# Mutating a minibinder against sporulation protein YunB

The target is sporulation protein YunB from *Alicyclobacillus*: MAEWKLRPAIAAAAQGVAVRAATEALNAAVTEALVTGTDMSHVLVIDDRDAEGIRVAHFDFTQVARAQAAATQRAEAHLRDLSAQTLRLPAAHAVGGVLLTNLGVTLPVRVNMMGAVHSSVAAEVRSVGVNQTVHTLHLDLTADVQAVTPLVMAPAHVRTRVLLAYVVLNGEVPGTYFGGPGVGGVAVPAPAR

The starting design is a 63-residue minibinder: SSDEELLEELAELIEKIKKSKKVSESDKKEIIKLIAKLNQRQEYPNPKFPELLMEVWKVVGKQ

Predicted structure:
């Protein structure tokens, strides 16, 4: 068999197996860290700030940083555990069934982590109405892995994005700000203060 | 449509936990499974998942 003509196809298929397995490992690891290892109930903070009753909501980025660190550590552990497993790639899948269609032959695939898991936190604010803002917090994780088969080694880059927190903030308009309720226009609520 | 089923399962599990006022390890495993699947889909035009996620943080964080 001409192994050199099959290497790109095997590399692509092995990369696919590695990306799927590593992405699932990252998602599971992060979710476990957030559910069992981090108190995410403290990420959103609602403050009463002054005598006028103004309420402010924000994300506690110290708690977010703790969640980020815990999730990253668990993701690295899950990828190391993945690297101790041997995955199977159906040979027909890699070569389109040309030579091995009815044999059920599989190729072993190992997934090795290259370097560390990298993470970053992204906060987004969107206006979605006259008086509404949506605050969204995501954790992005990336890792480089190597898909290893007997015939080829192929690098792959893995990325996942996990929702950490979400809040919709509404304000009430003071009566003097837009003429108050009942004037037939759009009422813009001011923050409760 | 399978997102709607996952969201309904998550919502029912949250309500079960609220009624029992405790979170078992089996409950945590199921929550992790449902959230991981929903995160892979990353469908946010319907805010049900973000809202349910915040409810999850409340019920598991107060253990």
């Amino acid at each position: 068999m001409a192994e050199w003509k099959l290497r790109p196809a095997i590399a692509a298929a092995a990369q696919g197996v590695a990306v799927r397995a590593a992405t699932e490992a990252l998602n599971a690891a992060v979710t476990e860290a957030l559910v069992t290892g981090t108190d995410m109930s403290h990420v959103l903070v609602i403050d009463d700030r002054d005598a006028e009753g103004i309420r402010v909501a924000h994300f506690d980025f110290t708690q977010v940083a703790r969640a980020q660190a815990a999730a990253t550590q668990r993701a690295e552990a899950h990828l190391r555990d993945l690297s101790a497993q041997t995955l199977r790639l159906p040979a027909a899948h890699a070569v389109g069934g040309v030579l091995l269609t009815n044999l059920g032959v599989t190729l072993p695939v190992r997934v090795n982590m290259m370097g560390a898991v990298h993470s970053s936190v992204a906060a987004e604010v969107r206006s979605v109405g006259v008086n509404q803002t949506v605050h969204t917090l995501h954790l992005d994780l990336t890792a480089d892995v190597q898909a290893v088969t007997p015939l080829v080694m192929a690098p792959a880059h893995v990325r996942t994005r996990v929702l950490l927190a979400y809040v919709v903030l509404n304000g009430e308009v003071p009566g003097t700000y837009f003429g108050g309720p009942g004037v037939g226009g759009v009422a813009v609520p001011a923050p409760a203060r | 449509s399978s997102d709607e089923e996952l969201l309904e399962e998550l919502a029912e599990l949250i309500e079960k936990i609220k009624k029992s006022k405790k979170v078992s390890e089996s409950d945590k495993k199921e929550i992790i499974k449902l959230i991981a699947k929903l995160n892979q889909r990353q469908e946010y035009p319907n805010p049900k998942f973000p809202e349910l996620l915040m409810e999850v943080w409340k019920v598991v964080g107060k253990q």

The site on YunB joins a helical surface, running from Thr23 to Ser41, with strand residues that include Leu44 and Arg161 to Tyr166. The binder lays helix 2 mainly against the helical surface and helix 3 mainly against the strands.

Every structure and effect described here is a computational prediction, and no binding has been measured. Each mutant is made from and compared with the reference, meaning the best design so far.

## W57L

W57L is predicted to impair binding severely. In the reference, Trp57 on helix 3 rests against target Leu34, Val35 and Met40 and hydrogen-bonds to the backbone of target Leu164. The mutant has no reliable pose, probably because leucine covers less of this hydrophobic patch and lacks the indole NH.

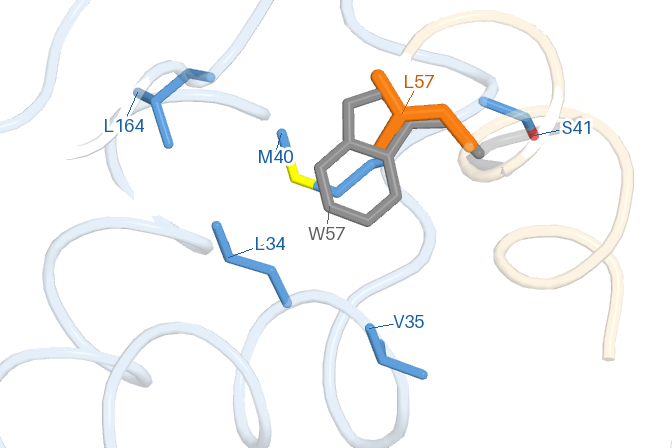
W57L laid onto the reference pose near target Leu34, Val35, Met40 and Leu164, with the old side chain gray, the new one orange and target residues blue. Here and below, any dashes link polar atoms that lie close in one sampled model; the text counts only contacts that most of the models share.

## M54V

M54V is predicted to be strongly deleterious. Binder Met54 extends from helix 3 to target Leu44, Ala165 and Tyr166. With valine the binder cannot be placed confidently, which suggests that a short, branched side chain cannot span these strand residues.

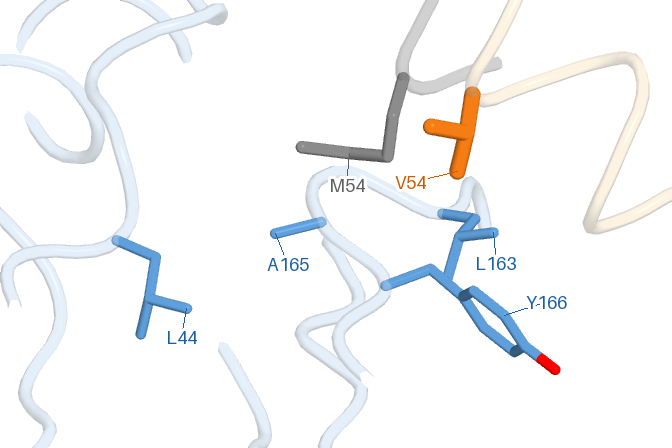
M54V beside target Leu44, Ala165 and Tyr166.

## W57M

With W57M, predicted binding is far weaker. The pose is again uncertain. Methionine is flexible and hydrophobic, but like leucine it offers neither a broad ring for target Leu34, Val35 and Met40 nor a donor for the Leu164 backbone. The two mutants do not separate these roles.

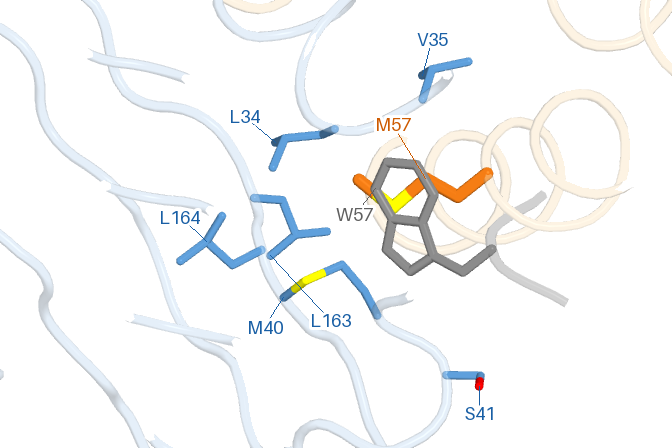
W57M among target Leu34, Val35, Met40 and Leu164.

## P50V

P50V underperforms badly in silico. Binder Pro50, early in helix 3, sits against target Leu163 and Tyr166. Valine yields no dependable pose, perhaps because its branches need more room than the strand leaves.

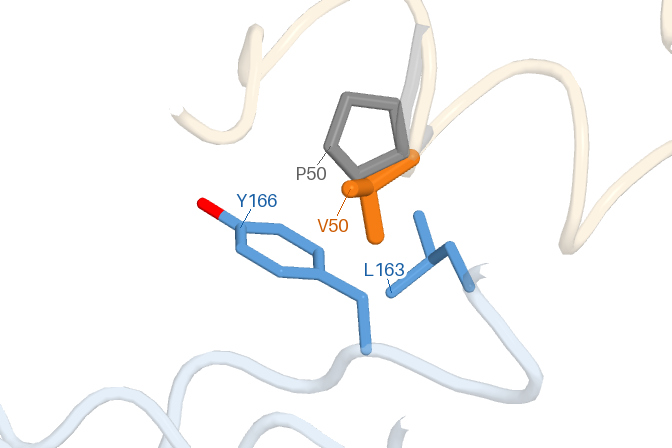
P50V overlaid on the reference pose, with target Leu163 and Tyr166.

## N39M

The N39M mutant is predicted to bind much more weakly. Asn39 on binder helix 2 contacts target Val162, whereas methionine leaves the binding mode unresolved. A short polar side chain may suit this spot beside the strand better than a long hydrophobic one.

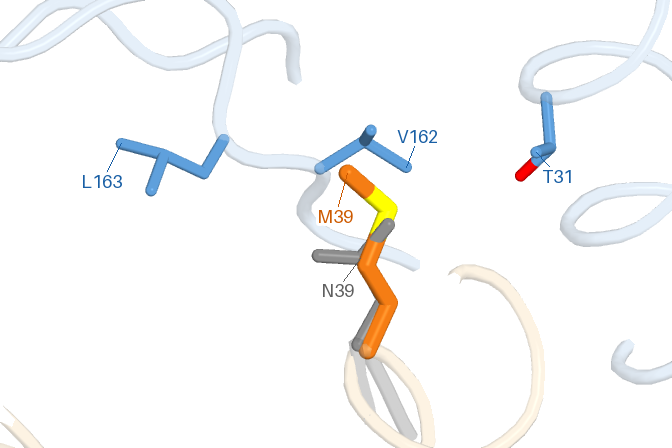
N39M overlaid on the reference pose, with target Thr31, Val162 and Leu163.

## K28H

K28H is predicted to be highly deleterious. Lys28 on binder helix 2 leans on target Val35, presumably through its aliphatic stem. A shorter, stiffer histidine may not reproduce that contact, though there is no trustworthy mutant pose to check.

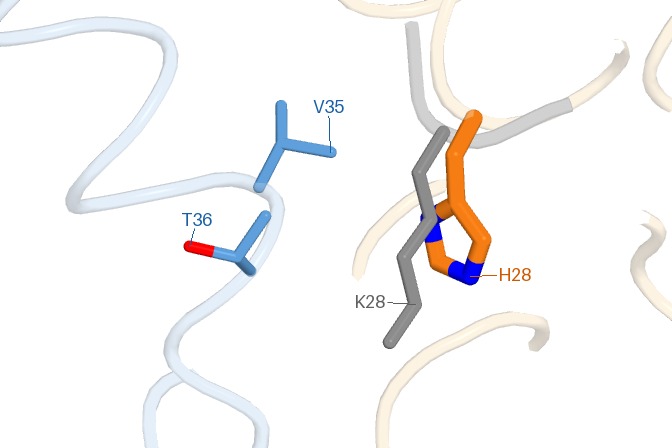
K28H next to target Val35 and Thr36.

## Y44F

Y44F is predicted to be neutral and is not kept. Tyr44, in a binder loop, touches target Leu163, while phenylalanine makes no consistent target contact. Neither the hydroxyl nor that contact seems to matter much.

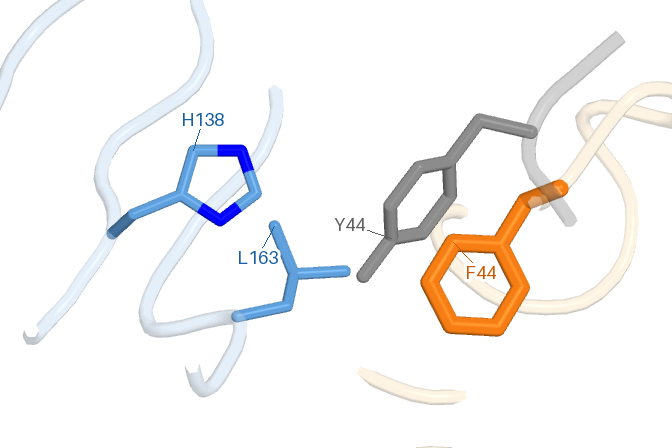
Y44F with target His138 and Leu163.

## P50L

P50L is predicted to impair binding greatly. A larger side chain replaces the compact ring facing target Leu163 and Tyr166, and no convincing pose emerges. As with valine, crowding is a plausible cause.

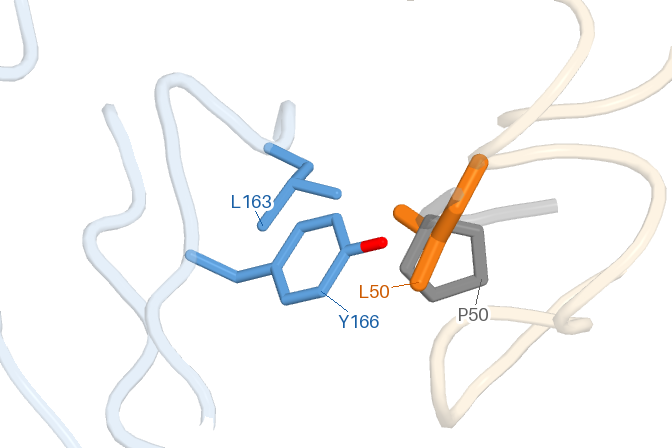
P50L beside target Leu163 and Tyr166.

## Q40L

Q40L is predicted to improve binding and becomes the reference. Gln40 on binder helix 2 only grazes target Glu24 and Asn27, whereas leucine settles against Asn27. Next door, binder Asn39 gains a hydrogen bond to the backbone of target Leu163. Leucine favors helices and can pack even against a polar residue, so it may seat this part of helix 2 better.

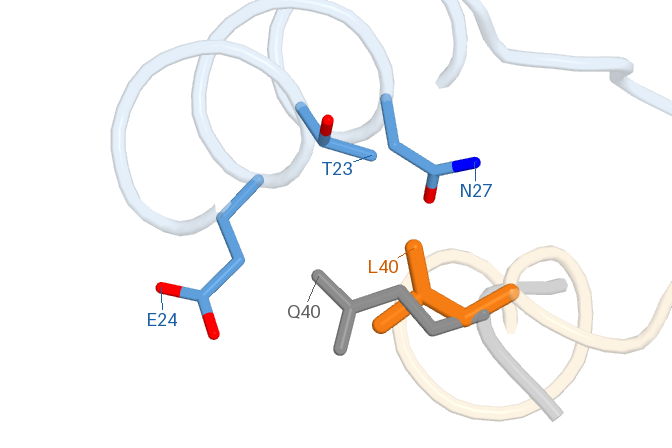
Q40L with target Thr23, Glu24 and Asn27.

## I32L

I32L, added to Q40L, makes predicted binding far weaker. Ile32 on binder helix 2 nestles among target Thr31, Glu32 and Val35, but its isomer gives no reliable pose. Since size and hydrophobicity are conserved, side-chain shape probably matters here.

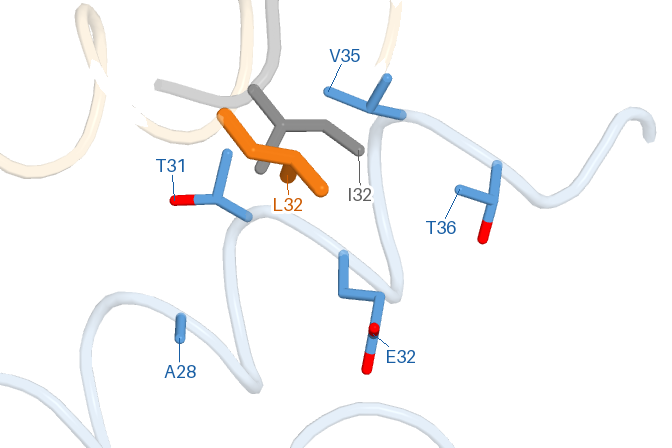
I32L near target Thr31, Glu32 and Val35.

## K21G

K21G leaves predicted binding about the same and is not carried forward. This binder loop position has no persistent contact with YunB as either lysine or glycine, consistent with the lack of effect.

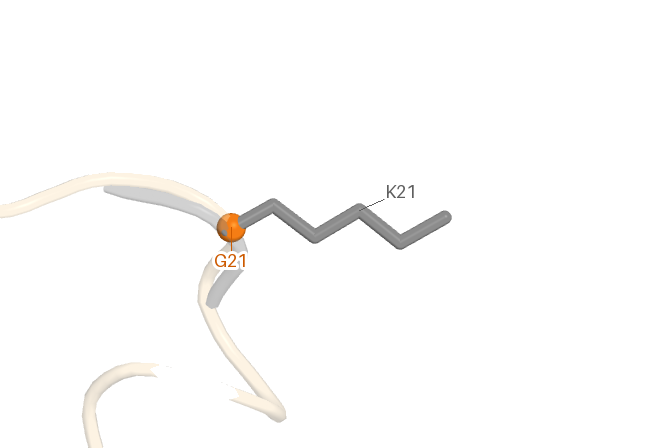
K21G, with no target residue close enough to draw.

## I32S

I32S underperforms the reference in silico. Serine keeps the contact with target Glu32 but loses Thr31 and Val35. Binder Asn39 trades its hydrogen bond to the target Leu163 backbone for one to Asn27, and binder Tyr44 leaves target His138 and Leu163. Binder Lys28 now touches target Thr36, and the binder Ala36 backbone bonds to target Asn27, but these gains do not compensate.

The penalty is smaller than with leucine, so underfilling this spot may be easier to tolerate than filling it with a different shape.

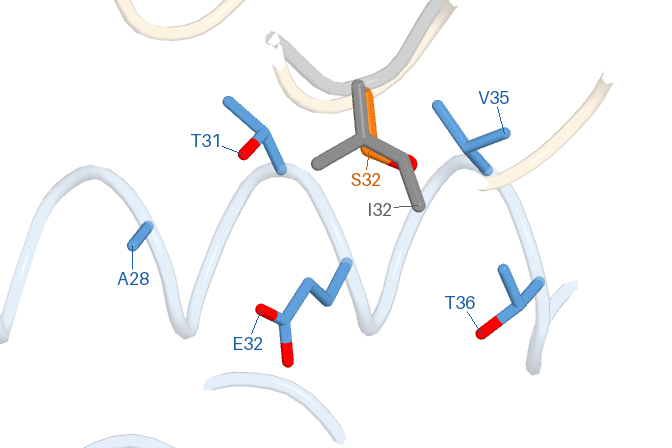
I32S near target Thr31, Glu32, Val35 and Thr36.

## K62S

K62S is predicted to be strongly deleterious. Neither residue makes a stable target contact from the binder's C-terminal tail. Elsewhere, binder Val60 gains a contact with target Val35, and binder Asn39 loses its bond to the target Leu163 backbone. The local contacts do not explain so large an effect.

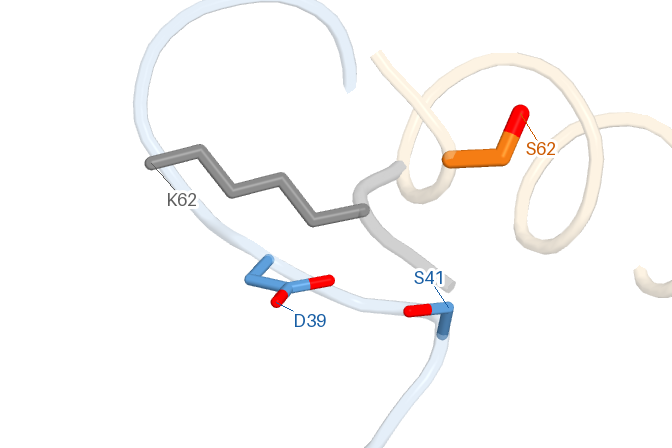
K62S with target Asp39 and Ser41.

## I31V

The I31V mutant is predicted to bind more weakly. In the reference, Ile31 on helix 2 lies against target Val35, which the shorter valine scarcely reaches. Binder Tyr44 also loses its contact with target His138. Isoleucine's extra carbon appears to help close the gap between the two helices.

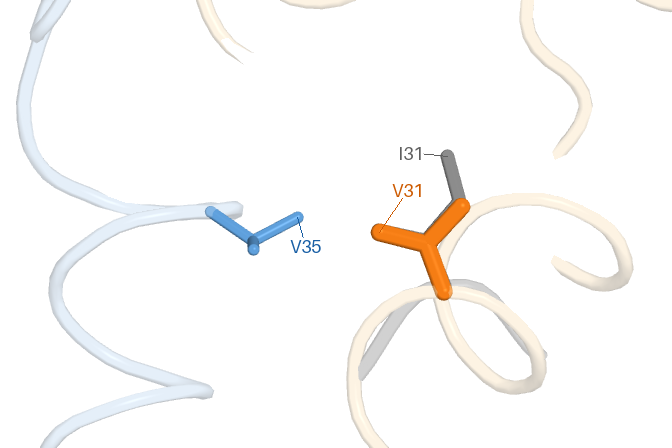
I31V beside target Val35.

## P50G

P50G is predicted to be beneficial and joins Q40L in the new reference. Glycine only brushes target Leu163 and Tyr166, where proline makes firm contact, and binder Tyr44 lets go of target His138 and Leu163. In exchange, binder Leu40 extends its packing to target Thr23 and Glu24, and binder Pro45 meets target Tyr166.

Removing bulk may let the binder settle into a better overall fit. That agrees with the valine and leucine results, although those mutants lack Q40L.

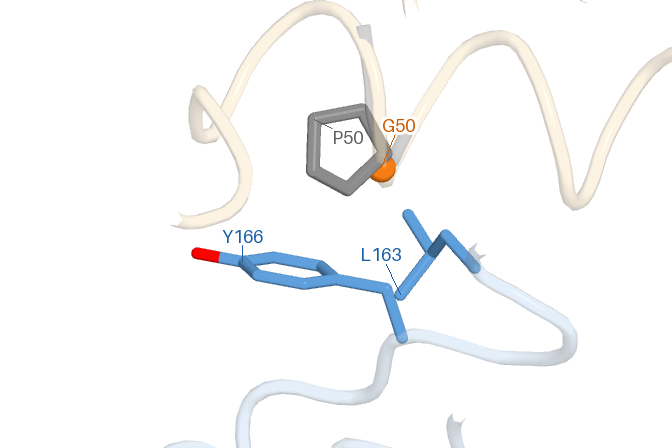
P50G beside target Leu163 and Tyr166.

## F49V

F49V is predicted to impair binding sharply. Phe49 on binder helix 3 contacts target Leu163, while valine has no lasting contact with YunB. Binder Asn39 also loses both its packing against target Val162 and its bond to the Leu163 backbone. The aromatic ring may therefore help hold neighboring parts of the binder against the strand.

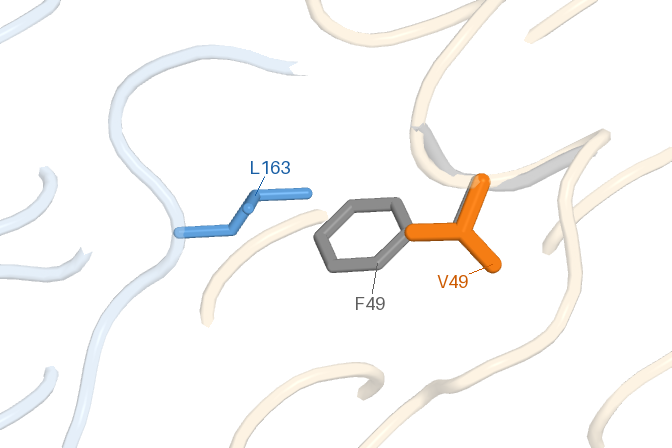
F49V with target Leu163.

## G61A

G61A is predicted to be neutral, so the reference stands. At the end of binder helix 3, glycine and alanine both just skim target Asp39 and Ser41. Binder Tyr44 gains packing and a hydrogen bond with target Arg126, while binder Met54 loses target Leu44. These changes may offset each other.

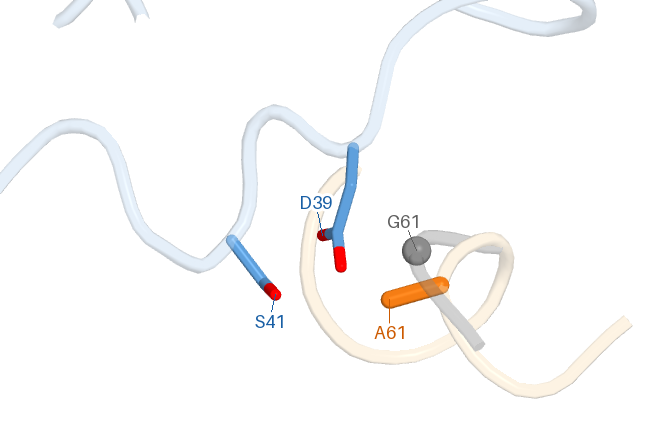
G61A near target Asp39 and Ser41.

## Q40L + P50G

The best design carries Q40L + P50G and far outperforms the starting design in silico, with a confidently predicted interface.

Its sequence is: SSDEELLEELAELIEKIKKSKKVSESDKKEIIKLIAKLNLRQEYPNPKFGELLMEVWKVVGKQ

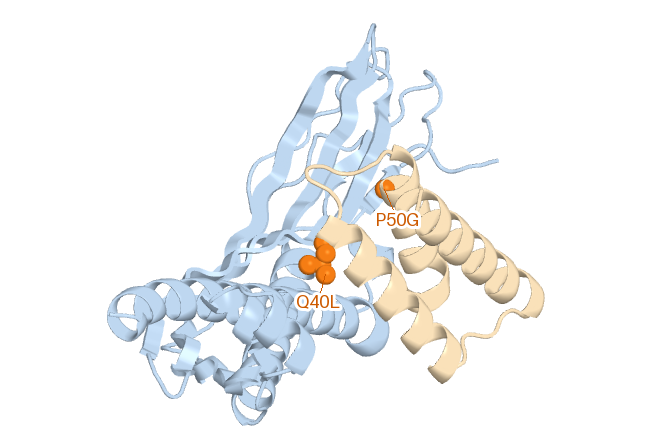
The whole final complex, with YunB pale blue, the binder pale orange and the Q40L and P50G sites as orange spheres.

## What YunB wants from a binder

The predictions favor a largely hydrophobic face that bridges the target's helical surface and its strands. On binder helix 3, this means tryptophan at 57 to cover target Leu34, Val35 and Met40 and bond to the Leu164 backbone. It also means a long methionine at 54 for target Leu44, Ala165 and Tyr166, and phenylalanine at 49 for target Leu163.

On binder helix 2, they favor isoleucines at 31 and 32, with Lys28 alongside, around target Val35. Binder Ile35 also contacts target Thr31 but is untested. Asparagine at 39 offers a hydrogen bond to the target strand, and leucine at 40 fits target Thr23, Glu24 and Asn27 better than glutamine does.

At binder position 50 the predictions prefer glycine and disfavor valine and leucine. They also argue against shrinking the hydrophobic residues at 31, 32, 49, 54 and 57, swapping Ile32 for leucine, or replacing Lys62 with serine, although the reason for this last result is unclear. Binder positions 21, 44 and 61 tolerate the mutations tried.